The target is YciE, a ferritin-like metal-binding protein from Alphaproteobacteria.

Target sequence: MAKTISAKDVFLSGLRNAHAMEKQALAIMQPQVNRLQHYPEVSALLQRHIEETEGQLRRLDEVLEQVDASASGFKDTATALSGTLAALGHTMADDEILKNTFANHAFENFEIAAYVSLITTADLCGASSATLLLQQNLDEERRMAAALHDSIEAVTRRYVELGGSDERADI

Starting binder, an 85-residue minibinder: SKIEELKAFFEESVERLRGAKDLEELESLWLSAMIEMHLNALIGGVSDDPEEGDRRRDLAIKYQGELFKALANRAGELFKEAAAQ

The two are predicted to dock like this:
Amino acid sequence: MAKTISAKDVFLSGLRNAHAMEKQALAIMQPQVNRLQHYPEVSALLQRHIEETEGQLRRLDEVLEQVDASASGFKDTATALSGTLAALGHTMADDEILKNTFANHAFENFEIAAYVSLITTADLCGASSATLLLQQNLDEERRMAAALHDSIEAVTRRYVELGGSDERADI
Amino acid sequence: SKIEELKAFFEESVERLRGAKDLEELESLWLSAMIEMHLNALIGGVSDDPEEGDRRRDLAIKYQGELFKALANRAGELFKEAAAQ
Repeated sequence: MAKTISAKDVFLSGLRNAHAMEKQALAIMQPQVNRLQHYPEVSALLQRHIEETEGQLRRLDEVLEQVDASASGFKDTATALSGTLAALGHTMADDEILKNTFANHAFENFEIAAYVSLITTADLCGASSATLLLQQNLDEERRMAAALHDSIEAVTRRYVELGGSDERADI
Repeated sequence: SKIEELKAFFEESVERLRGAKDLEELESLWLSAMIEMHLNALIGGVSDDPEEGDRRRDLAIKYQGELFKALANRAGELFKEAAAQ
């Protein structure tokens, strides 16, 4: 007999996935921040968003607590994620400002899509108290994606001005 | 076999990313693949077979990381190619 998929089950699955996604976001951003030398506006953006992402994880934990009153068997994904986080950090430790800016922006757009989906499932399962917290996370991701997009021109001009061929232009 | 289908999709997606001709194509291919992995992770979490569902979810999350690595690597190549022109 085929099992009927409930909106609550989809919401809980998506909530766990969003938590893992934010851990990945930290792994992407953290290696970059302290290495930047010629792009202080990018460094400031990343530092602020790391703090926002830590707050987003706290809000996701709060939502998990709100919905966990009857959830036996809920599983943490932390162990399954650990190898992936190390690989992501290694990838972003390459000092290539143009590639890193492109990749940062791409990941933020994925996060936006994930939160729209998650909020939709929260509405469908009647988890309306969670929606406020999840909407704050989405608003932060939208602002960061816009800020990264707006930085592309300045980053590109700076890279070309620095000669474009030496390691010092890449950081 | 849902696991085998996921692996095949991942391998095809990585190959497409490695062959992307410009940043616009690269970004489009990547986002499509990431969304498909997101759907697989989501559906894995509600599977009738909890052990297979967990394996599929974990694999899809791992593949999202690998797809991001492929994005970053190909973007780096495209930027270096543009600088050489």

Structures and outcomes alike are computed here; no affinity was measured, so every verdict below is a prediction.

## Round 1: positions 42 and 58

The edits were Leu42Ile, near the end of the binder's helix 2, and Asp58Tyr, in its helix 3. It would seem that the pair leaves predicted affinity for the target higher, by a plain margin, and both were carried forward.

In the starting design, Leu42 packed on the target's Val10 and Ser13, and its backbone hydrogen-bonded to Ser13. Ile42 kept that hydrogen bond and the packing on Ser13, but exchanged Val10 for Gly14. Position 58 rested on the target's Ala80 before and after. Tyr58 removes a charge and brings a larger, partly hydrophobic side chain to that alanine, which may have helped. The two edits came together, so neither can claim the gain.

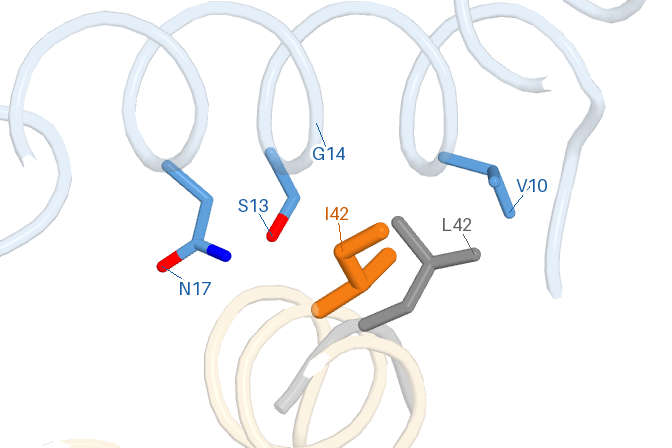
Close-up of Leu42Ile, with the old side chain in gray, the new one in orange and the target's Val10, Ser13, Gly14 and Asn17 in blue. Each close-up shows one of several predicted models, with close polar atoms joined by dashes; a bond that most other predictions lack is treated as absent in the text.

## Round 2: positions 27, 31, 71 and 76

This round combined Glu27Ser and Leu31Met in helix 2 with Leu71Tyr and Gly76Glu in helix 3. Relative to the running best, the set greatly weakened the predicted association with the target, and the parent sequence stayed as it was.

In the parent sequence, Glu27 packed on the target's Phe102 and hydrogen-bonded to Asn109. Leu31 lay against Phe110, Leu71 covered Phe102 and Ala103, and Gly76 only grazed Glu96 and Lys99. The variant could not be placed on the target with confidence, so its new contacts are unknown. Serine is much shorter than glutamate and probably covers less of Phe102, but four edits at once leave the main cause open.

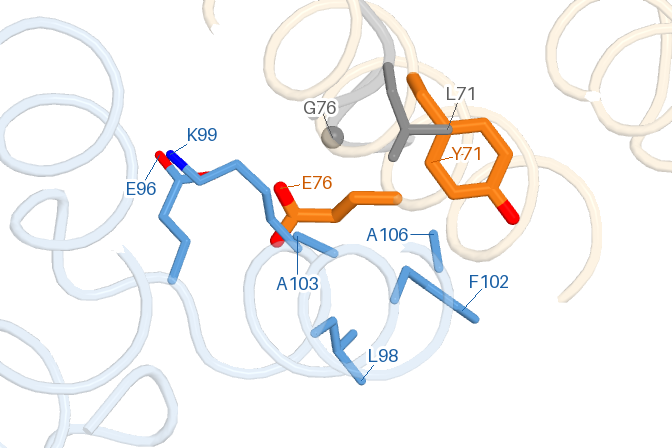
Close-up of Gly76Glu and Leu71Tyr, with the target's Glu96, Leu98, Lys99, Phe102, Ala103 and Ala106.

## Round 3: positions 41, 46, 48 and 69

The edits were Ala41Asp and Val46Ala in helix 2, Asp48Glu in the loop that follows, and Lys69Tyr in helix 3. Assuming the binder acquires all four, the complex with the target is predicted to be far less stable. None was kept.

Here the new contacts could be read. Ala41 had lightly touched the target's Ser13 and Asn17; Asp41 held no lasting contact. Val46 had packed on Ile5 and Asp9, whereas Ala46 only brushed Ser13. Glu48 lost the packing on Lys3 that Asp48 had made and merely grazed Thr4. Tyr69 did gain packing on Thr91, where Lys69 had made slight contact. The smaller Ala46 probably leaves Ile5 less well covered, though its share of the loss was not isolated.

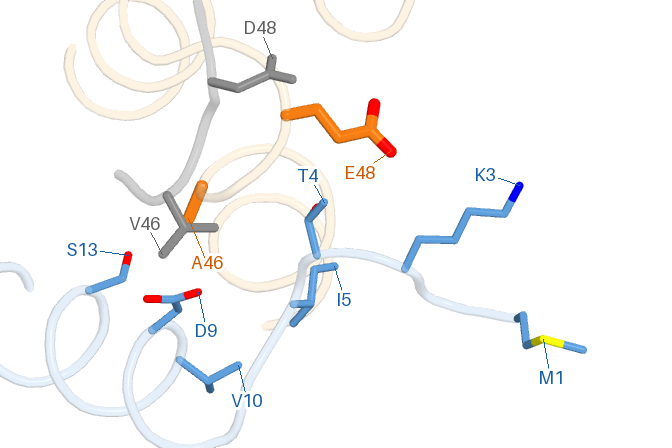
Close-up of Val46Ala and Asp48Glu, with the target's Met1, Lys3, Thr4, Ile5, Asp9, Val10 and Ser13.

## Round 4: positions 27, 42, 54 and 79

Glu27Ser came back, joined by Ile42Leu, which restored the starting residue in helix 2, and by Asp54Glu and Phe79Thr in helix 3. The combination: a much worse binder, by prediction. The parent sequence was retained.

Ile42 had made its backbone hydrogen bond to the target's Ser13 and packed on Ser13 and Gly14. Glu27 had its contacts with Phe102 and Asn109, and Phe79 lay across Leu98 and Lys99. Asp54 sat near the target's Asp76, a pairing of like charges that glutamate would not relieve. No reliable placement emerged for the variant. Threonine is smaller and more polar than phenylalanine, so it probably covers Leu98 less well; the separate effect of each edit remains unknown.

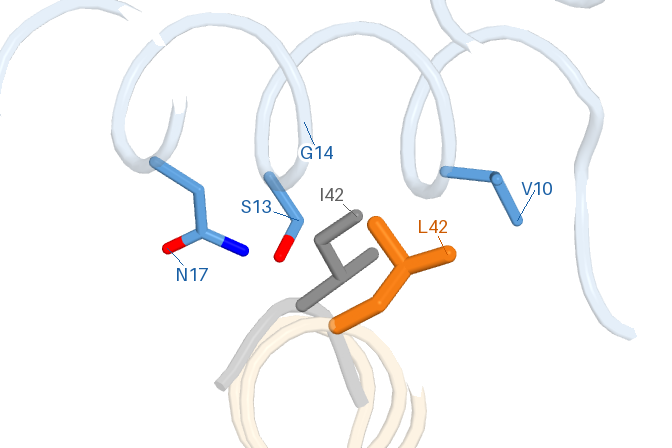
Close-up of Ile42Leu, with the target's Val10, Ser13, Gly14 and Asn17.

## Round 5: positions 38 and 65

The edits were His38Tyr in helix 2 and Gly65Glu in helix 3. With both in place, the predicted affinity flag read down, and by a large margin. Neither went forward.

His38 had hydrogen-bonded to the target's Asn17 and packed on Phe110 and Ala114. Gly65 passed close to Thr84 and Leu88 with only slight contact. The model gave no dependable position for the variant, so the fate of those contacts cannot be followed. Glutamate adds bulk where glycine has no side chain, and crowding there is a reasonable suspicion. His38Tyr may have contributed as well.

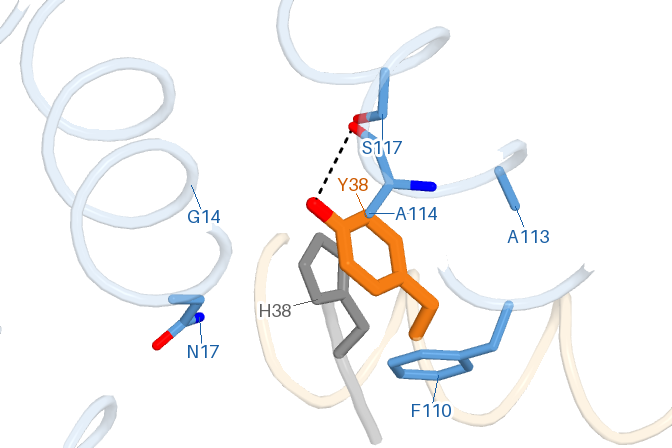
Close-up of His38Tyr, with the target's Gly14, Asn17, Phe110, Ala113, Ala114 and Ser117.

## Round 6: positions 27 and 76

This round paired Glu27Gln in helix 2 with Gly76Ala in helix 3. It would seem that the pair leaves predicted affinity for the target much lower, so the parent sequence remained in use.

Glu27 had packed on the target's Phe102 and hydrogen-bonded to Asn109; Gly76 had only skimmed Glu96 and Lys99. Both replacements are modest in size: glutamine is close to glutamate in length but uncharged, and alanine adds a single methyl group. The variant's pose was too uncertain to show what became of either site. The known contacts do not explain so large a drop.

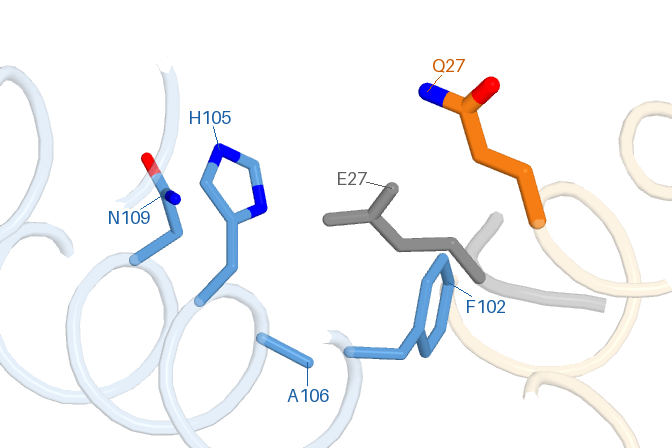
Close-up of Glu27Gln, with the target's Phe102, His105, Ala106 and Asn109.

## Round 7: positions 35, 42, 64 and 75

The edits were Ile35Phe and Ile42Tyr in helix 2, with Gln64Arg and Ala75Asp in helix 3. Relative to the running best, they greatly weakened the predicted association with the target, and all four were dropped.

Ile35 had packed on the target's Ala113, and Ile42 on Ser13 and Gly14, with its backbone hydrogen bond to Ser13. Gln64 had lightly touched Gln24 and Phe110, while Ala75 lay against Phe102. The new arrangement could not be settled with confidence. Asp75 would put a charge beside the aromatic Phe102, a likely mismatch, but the other three edits cannot be cleared.

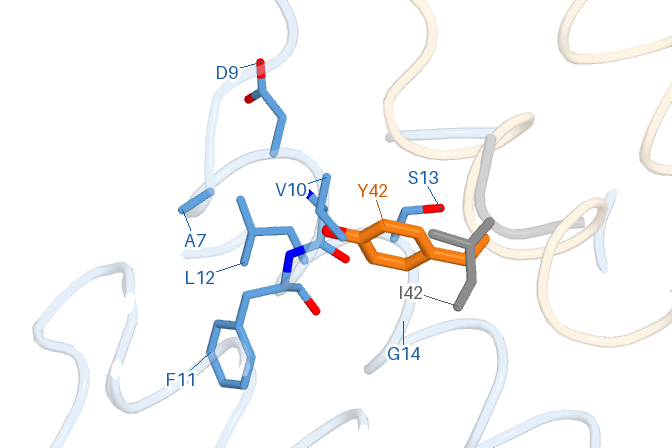
Close-up of Ile42Tyr, the variant laid onto the earlier design's pose, with the target's Ala7, Asp9, Val10, Phe11, Leu12, Ser13 and Gly14.

## Round 8: positions 42 and 61

Here Ile42Phe in helix 2 was combined with Ile61Leu in helix 3. Assuming the binder acquires both, the complex with the target is predicted to be far less stable. The parent sequence stood.

Phe42 kept the backbone hydrogen bond to the target's Ser13 and packed on Gly14, Asn17 and Ala114. Ile61 had packed on Ala80 and Leu81; Leu61 made only faint contacts with Asn17, Ala20, Gln24, Leu81 and Thr84. Elsewhere, Met37 gained Phe110, Ala41 gained a backbone hydrogen bond to Asn17, and Asp48 gained Ala2. Against that, Leu23 lost Phe102, Glu27 lost its hydrogen bond to Asn109, and Trp30 lost Phe107. The larger phenylalanine may have shifted helix 2, exchanging established contacts for poorer ones.

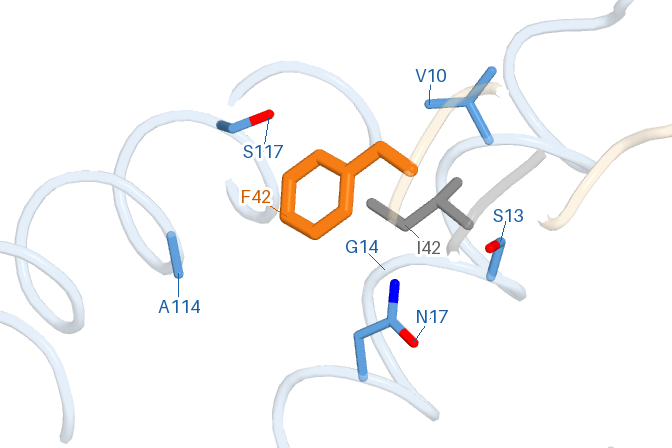
Close-up of Ile42Phe, with the target's Val10, Ser13, Gly14, Asn17, Ala114 and Ser117.

## Round 9: positions 27, 41, 48 and 71

Glu27Gln was tried again, with Ala41Ile in helix 2, Asp48Asn in the loop and Leu71Arg in helix 3. The combination: a much worse binder, by prediction. Nothing was carried forward.

Leu71 had covered the target's Phe102 and Ala103, and Glu27 had packed on the same phenylalanine while hydrogen-bonding to Asn109. Asp48 had packed on Lys3, and Ala41 had lightly touched Ser13 and Asn17. The variant's placement was unreliable, so no replacement contacts can be named. Arg71 would bring a charge to a hydrophobic patch, which probably counts against it, although this set does not isolate its effect.

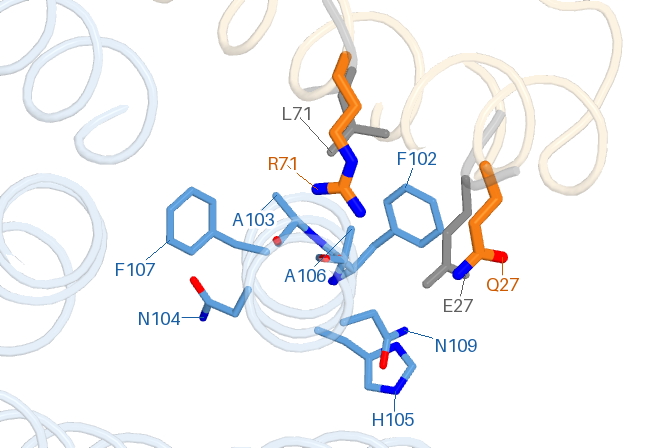
Close-up of Glu27Gln and Leu71Arg, the variant laid onto the earlier design's pose, with the target's Phe102, Ala103, Asn104, His105, Ala106, Phe107 and Asn109.

## Round 10: positions 23 and 41

The edits were Leu23Ile and Ala41Val, both in helix 2. With the two installed, the predicted affinity flag pointed down, again by a large margin, and the parent sequence was left alone.

Ile23 still packed on the target's Phe102. Val41 looked better connected than Ala41, with a backbone hydrogen bond to Ser13 and packing on Asn17. The losses lay elsewhere: Glu27 gave up its hydrogen bond to Asn109, and His38 lost its packing on Phe110 and Ala114, gaining a hydrogen bond to Ser117. Arg57 also came close to the target's Arg16, a like charge. Valine's extra bulk may have disturbed the fit of helix 2, so a local gain at 41 did not mean a better interface.

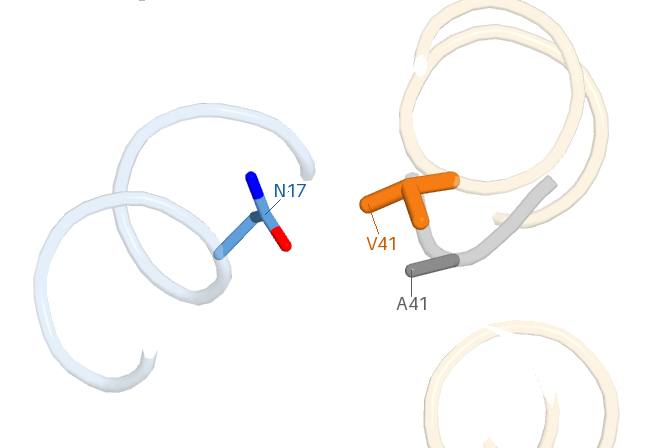
Close-up of Ala41Val, with the target's Asn17.

## Round 11: positions 23, 45, 58 and 65

This round joined Leu23Ile and Gly45Ile in helix 2 to Tyr58Val and Gly65Leu in helix 3. It would seem that the set leaves predicted affinity for the target much lower. No edit was retained.

Leu23 had packed on the target's Phe102 and Tyr58 on Ala80. The two glycines had made only slight contact, Gly45 with Ser13 and Gly65 with Thr84 and Leu88. How the variant would sit is unclear. Isoleucine and leucine are far larger than glycine, so crowding at these close approaches is plausible, but the round does not separate it from the changes at 23 and 58.

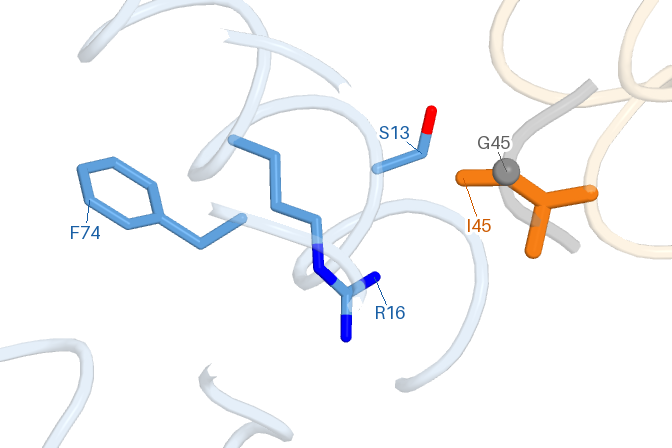
Close-up of Gly45Ile, with the target's Ser13, Arg16 and Phe74.

## Round 12: positions 23 and 48

Leu23Tyr in helix 2 was paired with Asp48Glu in the loop. Relative to the running best, the pair greatly weakened the predicted association with the target, and the parent sequence did not change.

Leu23 had packed on the target's Phe102; Tyr23 made no lasting contact. Glu48 held the packing on Lys3 this time, while Phe79, in helix 3, lost its contact with Lys99. Tyrosine is bulkier and more polar than leucine and may not fit the same space beside Phe102. The visible loss was at 23, though the pair was not tested separately.

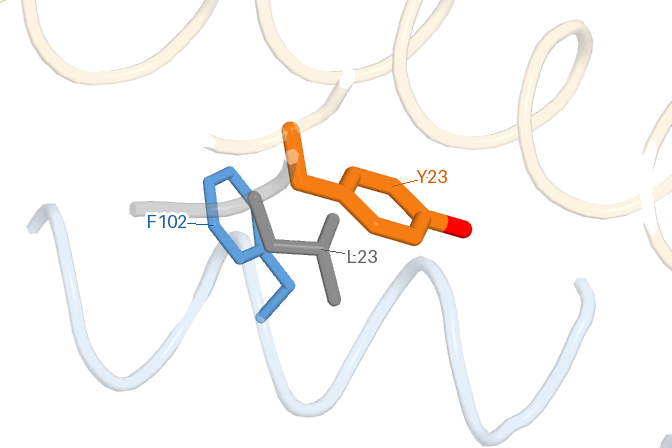
Close-up of Leu23Tyr, with the target's Phe102.

## Round 13: positions 47, 54, 61 and 79

The edits were Ser47Gln in the loop, with Asp54Tyr, Ile61Val and Phe79Tyr in helix 3. Assuming the binder acquires them, the complex with the target is predicted to be far less stable. All were set aside.

Ser47 had no steady contact to lose. Asp54 sat near the target's Asp76, so removing its charge might have been expected to ease repulsion. Ile61 had packed on Ala80 and Leu81, and Phe79 on Leu98 and Lys99. The variant's position on the target was not well determined, and the contacts do not show where the cost arose.

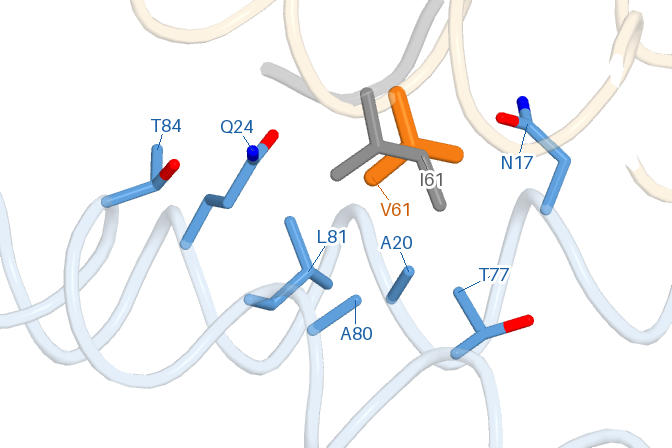
Close-up of Ile61Val, with the target's Asn17, Ala20, Gln24, Thr77, Ala80, Leu81 and Thr84.

## Round 14: positions 31 and 79

Here Leu31Met in helix 2 accompanied Phe79Ile in helix 3. The pair: a much worse binder, by prediction. The parent sequence was kept.

Leu31 had packed on the target's Phe110, and Phe79 on Leu98 and Lys99. Neither contact can be traced in the variant, whose pose was uncertain. Isoleucine is hydrophobic but smaller than phenylalanine and has no ring, so it may cover Leu98 and Lys99 less fully. Leu31Met could also have contributed.

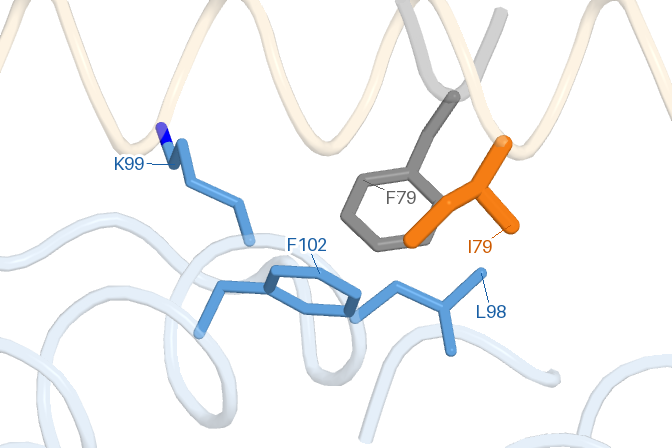
Close-up of Phe79Ile, with the target's Leu98, Lys99 and Phe102.

## Round 15: positions 27, 35, 48 and 72

The edits were Glu27Tyr and Ile35Leu in helix 2, Asp48Leu in the loop and Ala72Ser in helix 3. With all four, the predicted affinity flag read up, by a plain margin, and the set became part of the parent sequence.

Glu27 had packed on the target's Phe102 and hydrogen-bonded to Asn109. Tyr27 packed on Phe102, Ala106 and Asn109. Leu35 added Phe110 to the existing contact with Ala113, while Leu48 stayed on Lys3 and Ser72 on Lys99. Elsewhere, Ala41 gained a backbone hydrogen bond to Asn17, Gln64 a hydrogen bond to Gln24, and Phe68 packing on Thr91. Tyr27's aromatic ring suits a neighborhood containing Phe102 and probably helped, but the credit belongs to the set.

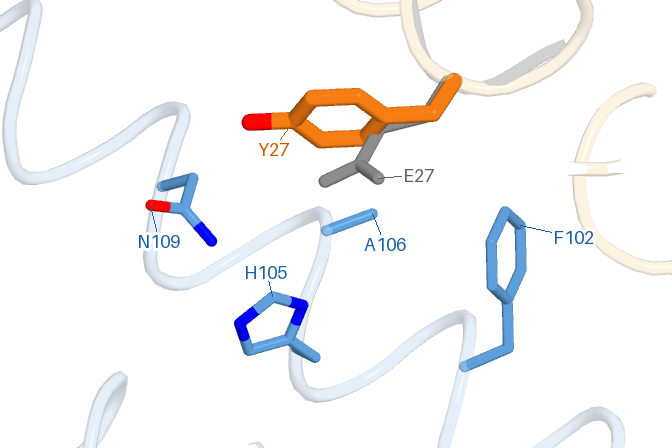
Close-up of Glu27Tyr, with the target's Phe102, His105, Ala106 and Asn109.

## Round 16: positions 46, 61, 62 and 76

This round brought Val46Ser in helix 2 together with Ile61Val, Lys62Ile and Gly76Arg in helix 3. It would seem that the set leaves predicted affinity for the target much lower, so it was not adopted.

In the updated parent sequence, Val46 packed on the target's Ile5, Asp9 and Val10, and Ile61 on Leu81. Lys62 made slight contact with Thr84, and Gly76 with Glu96 and Lys99. The variant gave no trustworthy pose. Serine is smaller and more polar than valine, a probable disadvantage beside Ile5 and Val10, though three other edits accompanied it.

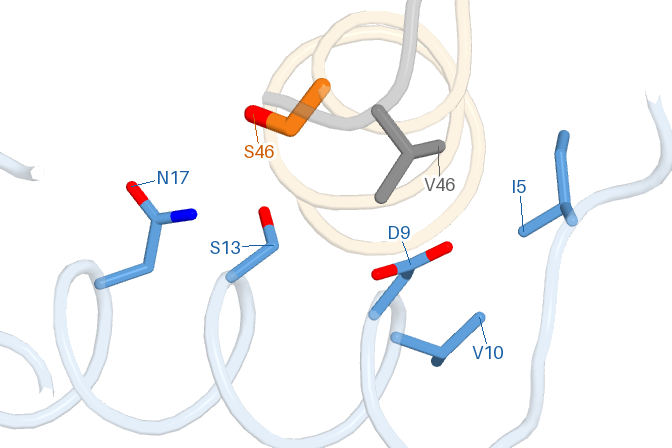
Close-up of Val46Ser, the variant laid onto the earlier design's pose, with the target's Ile5, Asp9, Val10, Ser13 and Asn17.

## Round 17: positions 31 and 69

The edits were Leu31Ile in helix 2 and Lys69Pro in helix 3. Relative to the running best, they greatly weakened the predicted association with the target. The parent sequence was unchanged.

Leu31 had packed on the target's Phe110; Ile31 made no steady contact. Pro69 packed on Leu88 and Thr91, more than Lys69 had managed. Tyr58 also gained Asp76, and Gln64 gained packing on Gln24. But Tyr27 lost Asn109, and Trp30 lost both Phe107 and Phe110. Proline generally fits poorly within a helix, which may have contributed, but the clearest losses were around Phe110.

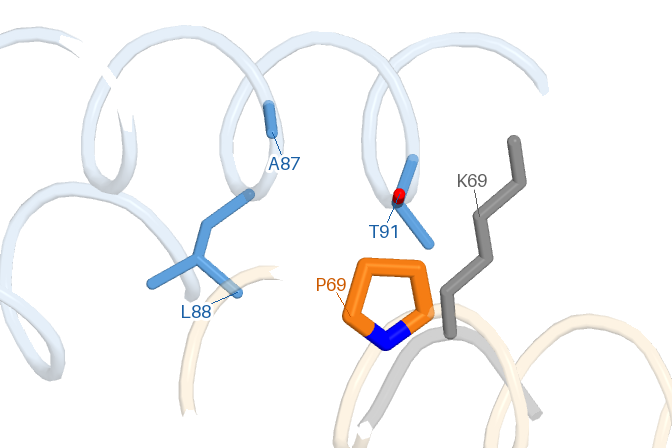
Close-up of Lys69Pro, with the target's Ala87, Leu88 and Thr91.

## Round 18: positions 30 and 72

Trp30Ile in helix 2 was combined with Ser72Gly in helix 3. Assuming the binder acquires both, the complex with the target is predicted to be far less stable, and neither edit was accepted.

Trp30 had packed on the target's Ala106, Phe107 and Phe110, and Ser72 on Lys99. The variant could not be positioned reliably. Isoleucine is much smaller than tryptophan and lacks its aromatic surface, so it probably fills less of the space beside the two phenylalanines. Ser72Gly remains a possible contributor.

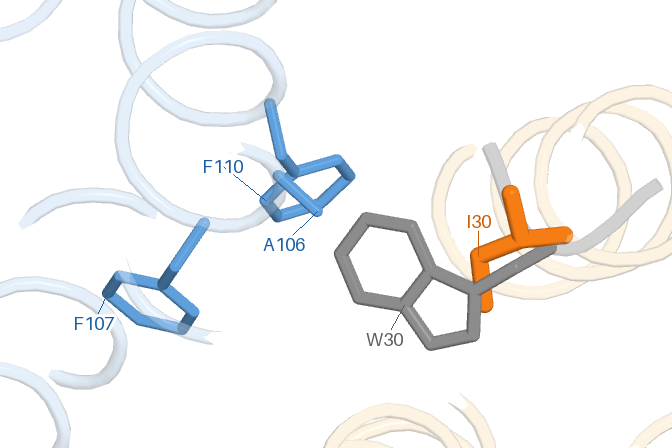
Close-up of Trp30Ile, with the target's Ala106, Phe107 and Phe110.

## The best design

The sequence reached in round 15 was the overall best, predicted to bind far better than the start. It carries Glu27Tyr, Ile35Leu, Leu42Ile, Asp48Leu, Asp58Tyr and Ala72Ser.

Best design: SKIEELKAFFEESVERLRGAKDLEELYSLWLSAMLEMHLNAIIGGVSLDPEEGDRRRYLAIKYQGELFKALSNRAGELFKEAAAQ

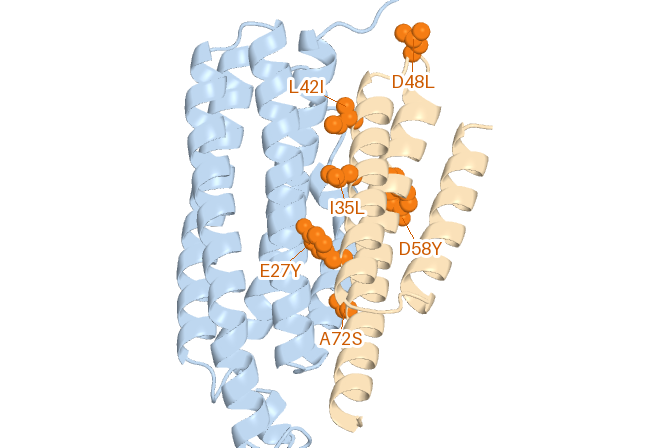
The whole final complex, with the target in pale blue, the binder in pale orange and the side chains that differ from the start shown as orange spheres.

## What this target wants from a binder

The predictions favor two binder helices that present a mostly hydrophobic face to the target. In helix 2, Leu23, Leu26, Tyr27, Trp30, Leu31, Met34 and Leu35 cover the region from Phe102 to Ala113. An aromatic residue at 27 and leucine at 35 appeared in a successful set; serine and glutamine at 27 appeared only in losing ones. Keep leucine at 23 and 31 and tryptophan at 30, since every set that replaced them lost ground.

Farther along, His38 meets the target's Asn17, Phe110 and Ala114. Position 42 favors isoleucine beside Ser13 and Gly14, and 46 favors valine against Ile5, Asp9 and Val10. Leu48 is acceptable on Lys3. In helix 3, Tyr58 and Ile61 serve Ala80 and Leu81, Phe68 reaches a broad hydrophobic patch, and Leu71, Ala75 and Phe79 surround Phe102 and its neighbors.

Avoid charge at 71 and 75, smaller or polar residues at 46, and added bulk at 41 or at glycines 45, 65 and 76. These cautions are provisional, because every edit was tested alongside others. A new local contact is also weak evidence by itself: several losing sets gained one while contacts elsewhere came apart.